# A nanobody against an antibiotic biosynthesis monooxygenase

An arginine stands out on one strand of the antibiotic biosynthesis monooxygenase from an Anaerolineales bacterium, its long side chain ending in a positive charge. The site around it takes in another strand, a short loop and a helical surface.

Target sequence: MKNKHGGNVSATTIKRIGTMTAQPDKGDELAAFAREIIMPALQMAEGCLSCELLRSQSDPNTIMIIEHWTSEAHHQASVKHIRPEDIQRVMGLLAGAPAGDYYHSLTLFQADHAE

Starting nanobody (VHH) sequence: EVQLVESGGGVVQPGGSLRLSCAASGSISRIDAMAWYRQAPGKQRELVALIFSYGLKYSADSVKGRFTISRVNAKDTVYLQMNSLRPEDTALYYCYMRGNRNGENVEYWGQGTLVTVSS

Predicted complex (target, then binder):
């Protein structure tokens, strides 16, 4: 079942929004790690509906990943696609613990001007 | 209002083991991370080990292979198993938990438990 804009009414799917902040001078390395290791792992994970990697304009040492999952459990299971040595490597780049939370979507608007 | 209470610290000889535990005095909403930090005299506090609610674990290079973090899924409790202890592991060890309350991340810290490794 779908509507005109491709969205579904979904109380069962969920968004995960996470942030990571690199140590000084390690922002480029963190961004590259996220692009090359994290994003492919999420792409391979069951239940990943979409994923966007962002870099903060005001603080280039900070990245954000906006993820859409079939469920929280699918997000939690996705960690199996990241090798332990890669987890160790990324944590060594960070200034602090990664932050994140789960969000339910309340509304979505997509402008239809490209038709 | 919620306090983290550490236990399990003490004096141990090099090569020995200790198990630290930490429990919250009340309920913490939506815990997403638990960790142990340490601070040795004259040094900055450093992250020792971290476990996320979704199972991802991290340990600092200085303790990798010797220390293991774990949690009890049904409880607000985190452990640090410390094996092959060395004098440089001597420090005050702090428990850390992060939850979400009313849409904000809330960090909780314990008072610390002292670990002394000496012959």
């Amino acid at each position: 079942m779908k509507n005109k804009h491709g969205g579904n009414v979904s109380a069962t799917t969920i968004k995960r929004i996470g942030t990571m902040t690199a140590q000084p001078d390690k922002g480029d390395e963190l961004a590259a790690f996220a692009r090359e290791i994290i994003m492919p792992a999420l792409q391979m994970a069951e239940g990943c509906l979409s994923c966007e990697l962002l870099r903060s304009q005001s603080d280039p040492n900070t990245i954000m990943i906006i993820e859409h999952w079939t469920s929280e459990a699918h997000h939690q299971a996705s960690v199996k696609h990241i090798r332990p040595e890669d987890i160790q490597r990324v944590m060594g780049l960070l200034a602090g613990a990664p932050a994140g939370d789960y969000y339910h979507s309340l509304t979505l608007f997509q402008a239809d001007h490209a038709e | 209002e919620v306090q983290l209470v550490e236990s399990g610290g003490g004096v141990v000889q090099p090569g020995g083991s200790l198990r630290l535990s930490c429990a919250a005095s009340g309920s913490i909403s939506r815990i997403d991370a638990m960790a142990w930090y340490r601070q040795a005299p004259g040094k900055q506090r450093e992250l020792v080990a971290l476990i996320f609610s979704y199972g991802l674990k991290y340990s600092a290079d200085s303790v990798k292979g010797r220390f293991t973090i774990s949690r009890v899924n049904a409880k607000d409790t985190v452990y640090l198993q410390m094996n092959s202890l060395r004098p440089e592991d001597t420090a005050l060890y702090y428990c850390y938990m992060r939850g979400n309350r009313n849409g904000e991340n809330v960090e909780y810290w314990g008072q610390g438990t002292l670990v002394t490794v000496s012959s």

All structures and binding changes described here are a computational model's predictions, not observations. Residues are numbered sequentially along each chain, without an antibody numbering scheme. Each variant is made from, and compared with, the parent sequence, meaning the best design up to that point.

## 1. L56F

The first change replaces leucine with a larger aromatic ring in the binder's CDR2. The starting design has no reliable pose, so L56 has no assignable partners. Predicted binding by the variant trails that of the parent sequence. Its placement is also uncertain, leaving no structural explanation, and leucine stays.

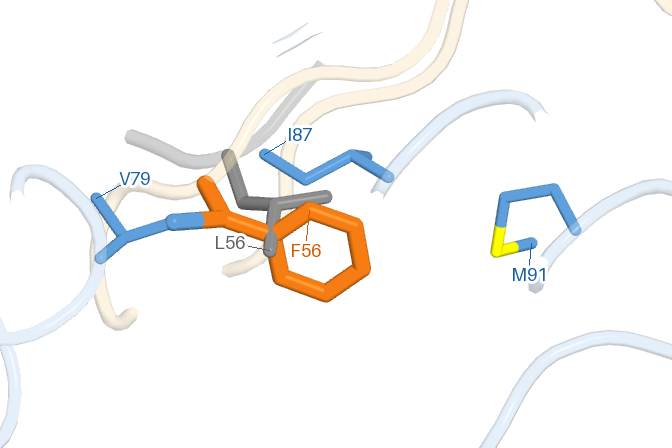
L56F near target V79, I87 and M91, with the old side chain gray, the new one orange and target residues blue. Each close-up shows one of several predicted models, with close polar atoms joined by dashes; the text goes by what most predictions agree on, which may be fewer bonds.

## 2. Y58E

Y58, also in CDR2, likewise has no defined contacts. Once glutamate replaces it, the nanobody becomes a weaker binder in the model. An aromatic surface has given way to a negative charge, but without a dependable pose the cost cannot be traced. Tyrosine is kept.

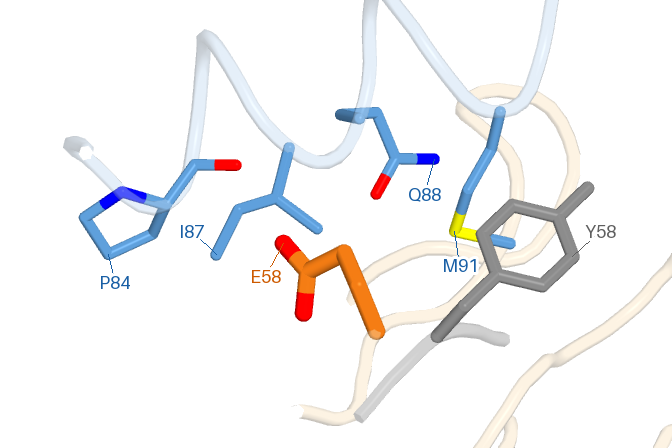
Y58E with target P84, I87, Q88 and M91.

## 3. R98F

This change trades a CDR3 arginine, whose partners are unknown, for phenylalanine. Computed affinity stands below that of the parent sequence. The pose remains unresolved, and the change is dropped.

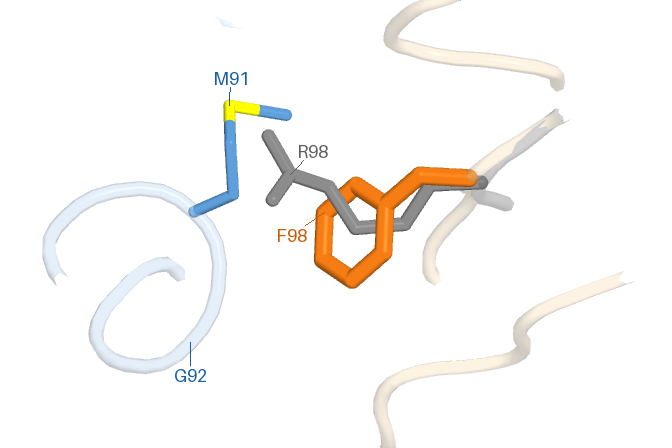
R98F near target M91 and G92, with the old binder laid onto the new pose.

## 4. Y54S

Serine keeps a hydroxyl but removes the ring of CDR2 residue Y54, which has no established contacts. The variant is predicted to bind about as tightly as the parent sequence, which is retained. With neither design reliably placed, the tie says little about the ring's value.

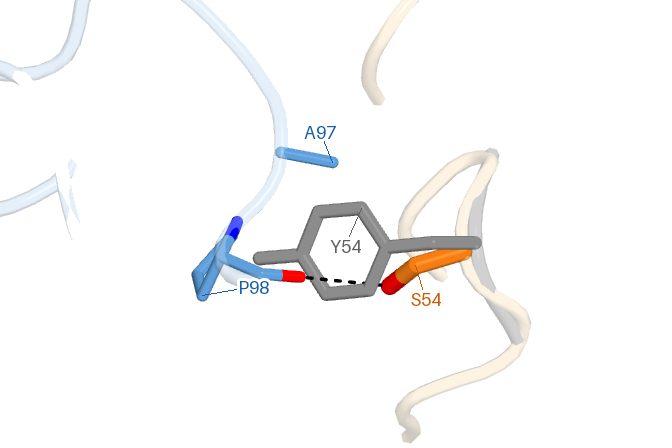
Y54S near target A97 and P98, with the old binder laid onto the new pose.

## 5. R30D

In CDR1, this change reverses the charge of R30, another residue without known partners. Modelled binding falls short of that of the parent sequence. No trustworthy pose emerges to explain why, and arginine remains.

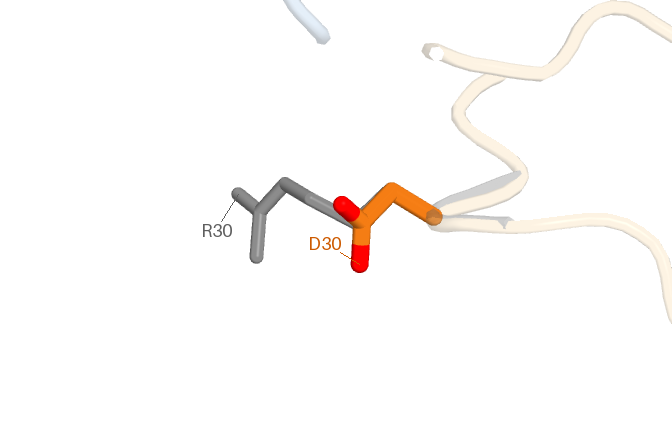
R30D, with the old binder laid onto the new pose and no target residue close enough to draw.

## 6. D32E

D32 in CDR1 has no assignable contacts, and glutamate lengthens it by one methylene while keeping its charge. With this change, the nanobody becomes a tighter binder in the prediction. A credible pose appears, in which E32 forms a salt bridge with the target's strand arginine, R16. The extra reach probably lets the carboxylate meet that charge and anchor the complex. D32E is carried forward.

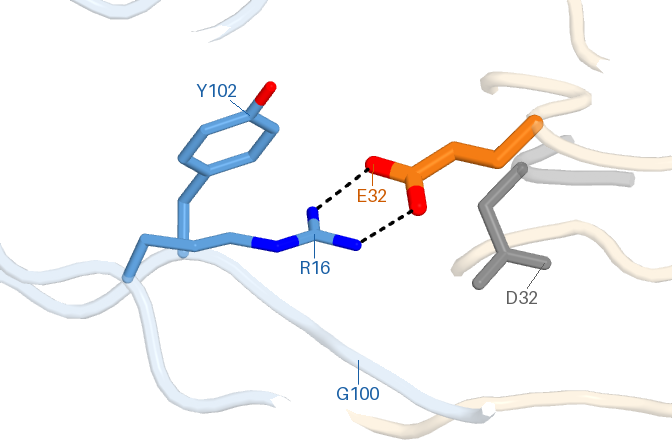
D32E with target R16, G100 and Y102.

## 7. R30H

The binder's R30, here changed to histidine, forms a salt bridge with E72 on a target helix. Predicted affinity stands level with that of the parent sequence. H30 makes no lasting contact, while binder N105 comes to rest against target D101. That gain may offset the lost bridge, or the bridge may matter little in this parent. Arginine is retained.

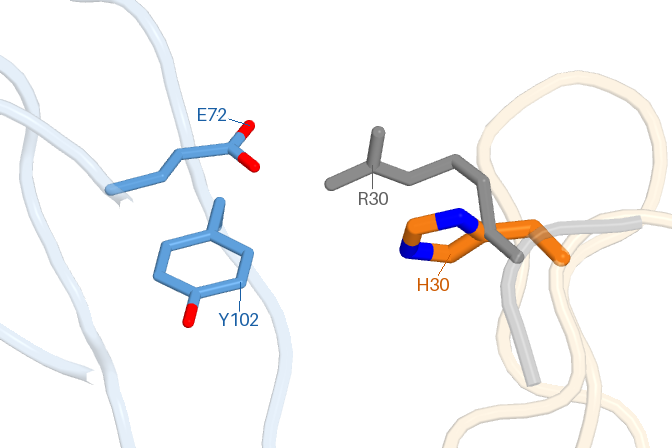
R30H with target E72 and Y102.

## 8. Y54D

The binder's Y54 lies against Q76 and V79 on the target's helical surface, and this variant substitutes aspartate. It is expected to bind far less tightly than the parent sequence, and it loses the reliable pose. A short, charged group is probably a poor cover for valine. The earlier tie with serine came when there was no defined interface to disrupt. Tyrosine stays.

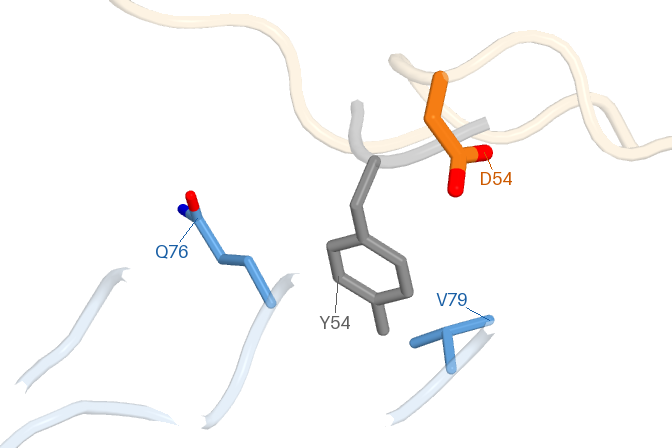
Y54D with target Q76 and V79.

## 9. R98Q

The binder's R98 hydrogen-bonds to the backbone of target P98 and rests on A99, with its positive charge close to target R16. Glutamine is polar but neutral. Predicted binding by the R98Q variant far surpasses that of the parent sequence.

Q98 preserves the hydrogen bond and the packing. Elsewhere, binder E32 settles against target G100 and binder Y54 against H75, while binder L50 leaves M91. Relief of repulsion from R16 is the likely gain. Phenylalanine also removed the charge, in a parent lacking a pose, but its side chain cannot donate that hydrogen bond. R98Q joins the parent sequence.

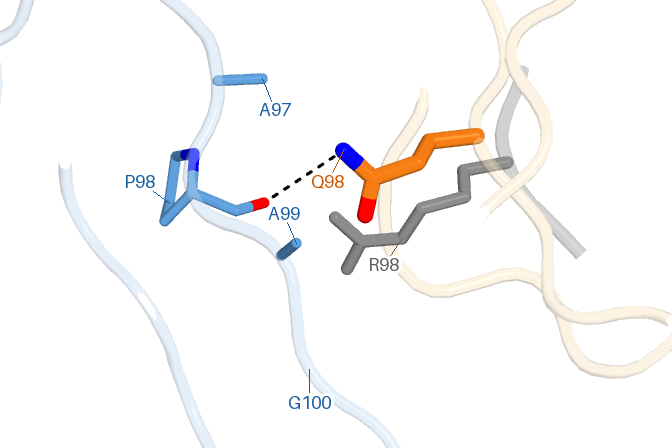
R98Q with target A97, P98, A99 and G100.

## 10. N100V

In CDR3, N100 hydrogen-bonds to the backbone of target G100 and packs against D101. Once valine is introduced, the nanobody becomes a weaker binder by the model's estimate. V100 still meets D101, but the bond to G100 passes to binder N105. Binder E32, L50 and Q98 also lose their packing on target G100, A97 and A99, respectively. The amide seems to help seat its neighbours, and it is kept.

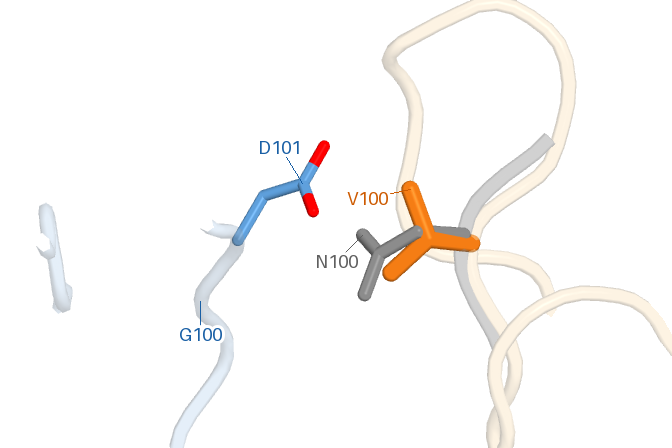
N100V with target G100 and D101.

## 11. E32H

This change puts histidine in place of binder E32, which pairs with target R16 and lies against G100. Computed affinity stands far below that of the parent sequence. H32 hydrogen-bonds to R16 and the backbone of P98 and touches A99, but binder N100 loses its bond to target G100. The new contacts apparently cannot replace a well-placed charge pair, so glutamate remains.

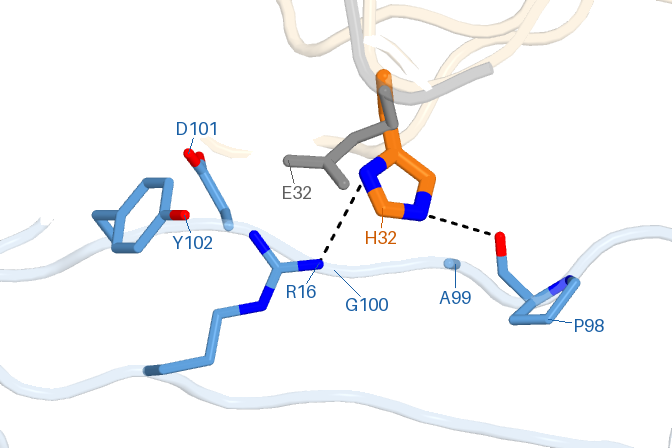
E32H with target R16 and the stretch from P98 to Y102.

## 12. N100S

Serine offers a smaller polar alternative to binder N100, which bonds to the backbone of target G100 and rests on D101. The variant is predicted to bind far less tightly than the parent sequence and is set aside. S100 only grazes those residues. It seems too short for either the bond or the packing, whereas valine at least kept the packing.

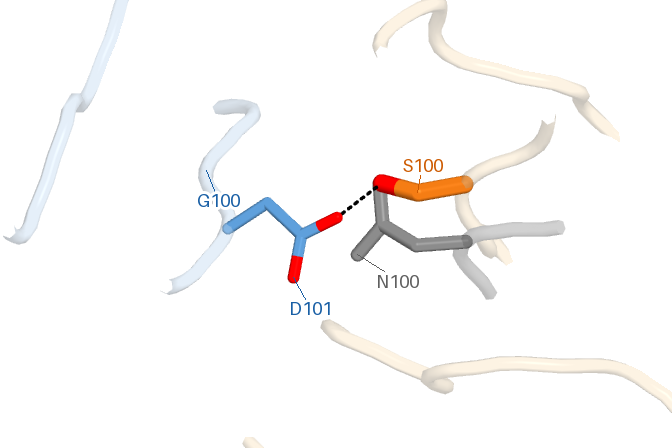
N100S with target G100 and D101.

## 13. F52I

F52 in CDR2, here replaced by isoleucine, packs against P98 in the target's loop. Modelled binding by the variant trails that of the parent sequence by a wide margin. I52 finds no stable partner, binder L50 shifts from target A97 to M91, and binder E32 leaves G100. Aromatic faces pack well on proline, and a branched aliphatic group probably cannot fill the same space. Phenylalanine is retained.

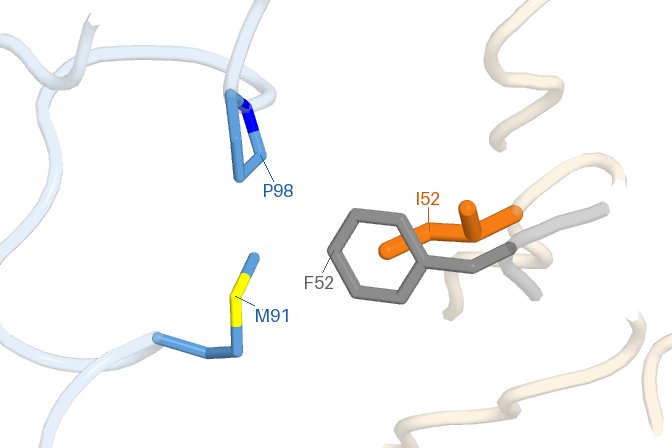
F52I with target M91 and P98.

## 14. A33S

A33 in CDR1 makes no persistent contact with the target. Once serine adds a hydroxyl there, the nanobody becomes a tighter binder in the model. S33 merely brushes target A97, so the contacts do not account for the gain. A33S is carried forward.

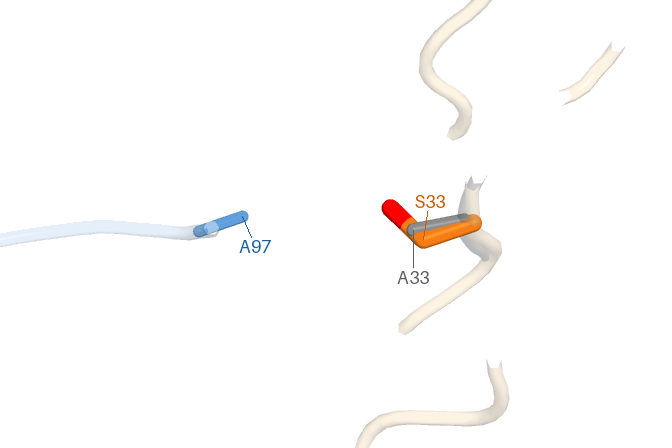
A33S with target A97.

## 15. Q98Y

Tyrosine now replaces binder Q98, which bonds to the backbone of target P98 and packs on A99. Predicted affinity stands below that of the parent sequence. Y98 covers A99 and G100, and binder Y37 gains a hydrogen bond to the backbone of A97. However, the bond to P98 disappears, and binder N100 loses its hold on G100 and D101. As phenylalanine hinted, a ring here seems a poor fit, perhaps crowding CDR3. Glutamine stays.

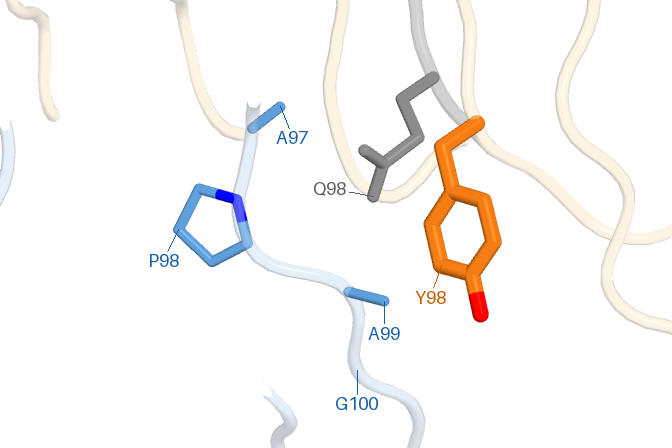
Q98Y with target A97, P98, A99 and G100.

## 16. F52K

This change exchanges the binder's F52 ring, which rests on target P98, for lysine. The variant is expected to bind less tightly than the parent sequence. K52 hydrogen-bonds to the P98 backbone while binder Q98 loses its own bond there, and the new positive charge sits near target R16. Repulsion and lost ring packing probably both contribute, and the change is dropped.

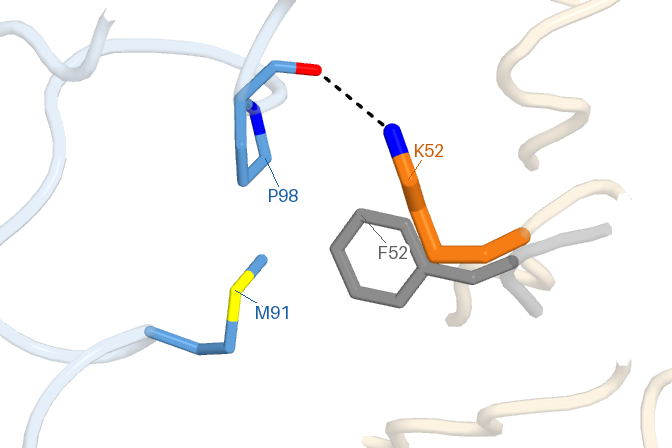
F52K with target M91 and P98.

## 17. F52Y

Tyrosine adds a hydroxyl to the binder ring that lies on target P98. Computed binding trails that of the parent sequence. Y52 still packs on the proline, so the contacts leave the loss unexplained, though the hydroxyl may be poorly accommodated. Phenylalanine remains.

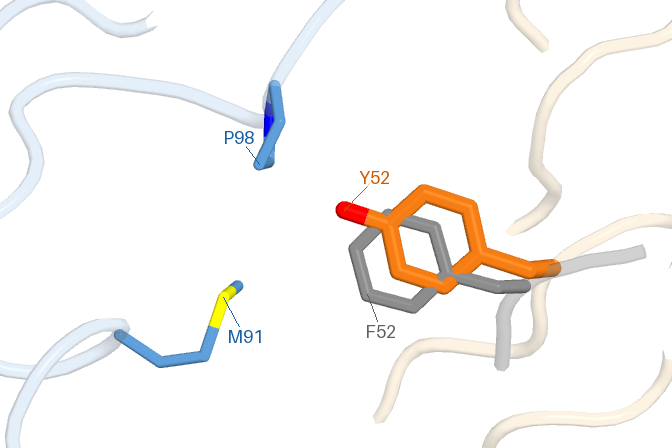
F52Y with target M91 and P98.

## 18. R30S

In this parent, binder R30 forms salt bridges with target E72 and D101. Once serine takes its place, the nanobody becomes a weaker binder in the prediction. S30 has no lasting target contact. Lost charge pairing is the likely cost, and it may be greater than when histidine tied, since arginine then bridged only to E72. R30 is kept.

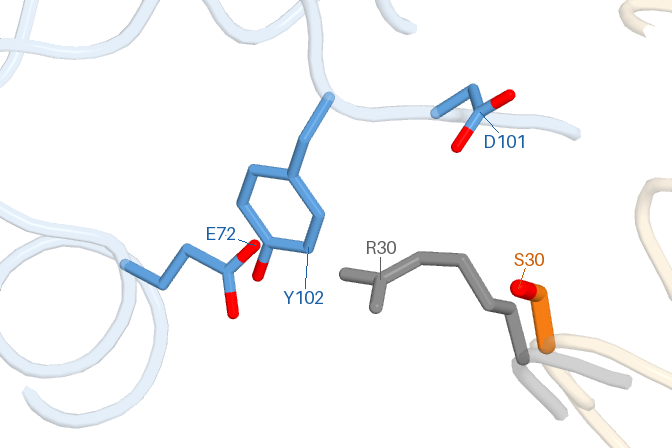
R30S with target E72, D101 and Y102.

## The resulting design

The best design carries D32E, A33S and R98Q. It has a confidently modelled interface and is predicted to bind far better than the starting nanobody.

Final sequence: EVQLVESGGGVVQPGGSLRLSCAASGSISRIESMAWYRQAPGKQRELVALIFSYGLKYSADSVKGRFTISRVNAKDTVYLQMNSLRPEDTALYYCYMQGNRNGENVEYWGQGTLVTVSS

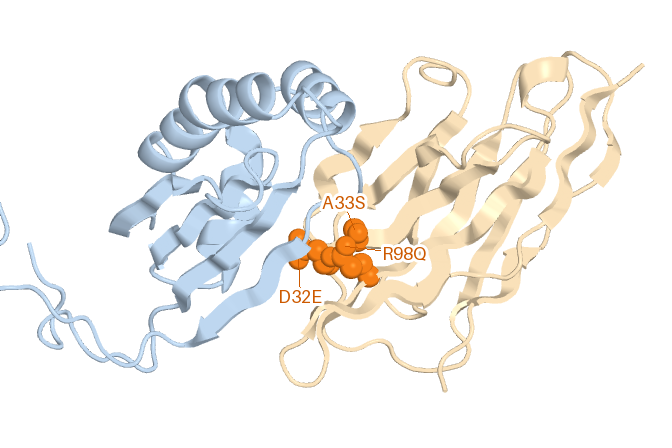
The whole final complex, with the target pale blue, the binder pale orange and side chains that differ from the start as orange spheres.

## What the target asks of a binder

The predictions favor charges matched to the site. Binder position 32 wants glutamate, long enough to pair with target R16. Arginine at 30 complements target E72 and D101, although its tie with histidine makes it a less certain requirement.

Along the target's loop and strand, the model prefers neutral amides that reach the backbone, with binder Q98 bonding to P98 and binder N100 to G100. Phenylalanine at 52 covers the target's proline, and serine at 33 helps for unclear reasons. Binder L50 and Y96 pack on target A97, and N105 on A99, though these positions were not varied.

The helical surface takes aromatic and hydrophobic side chains from CDR2. Binder Y54 lies on H75, Q76 and V79, L56 on V79 and I87, and Y58 on Q88 and M91, while the backbone of S59 bonds to Q88. Positions 56 and 58 were tested only before a pose emerged.

The predictions argue against positive charge near target R16, whether from binder position 52 or 98. They also disfavor rings at 98, aspartate at 54, histidine at 32, valine or serine at 100, and even close substitutes for F52.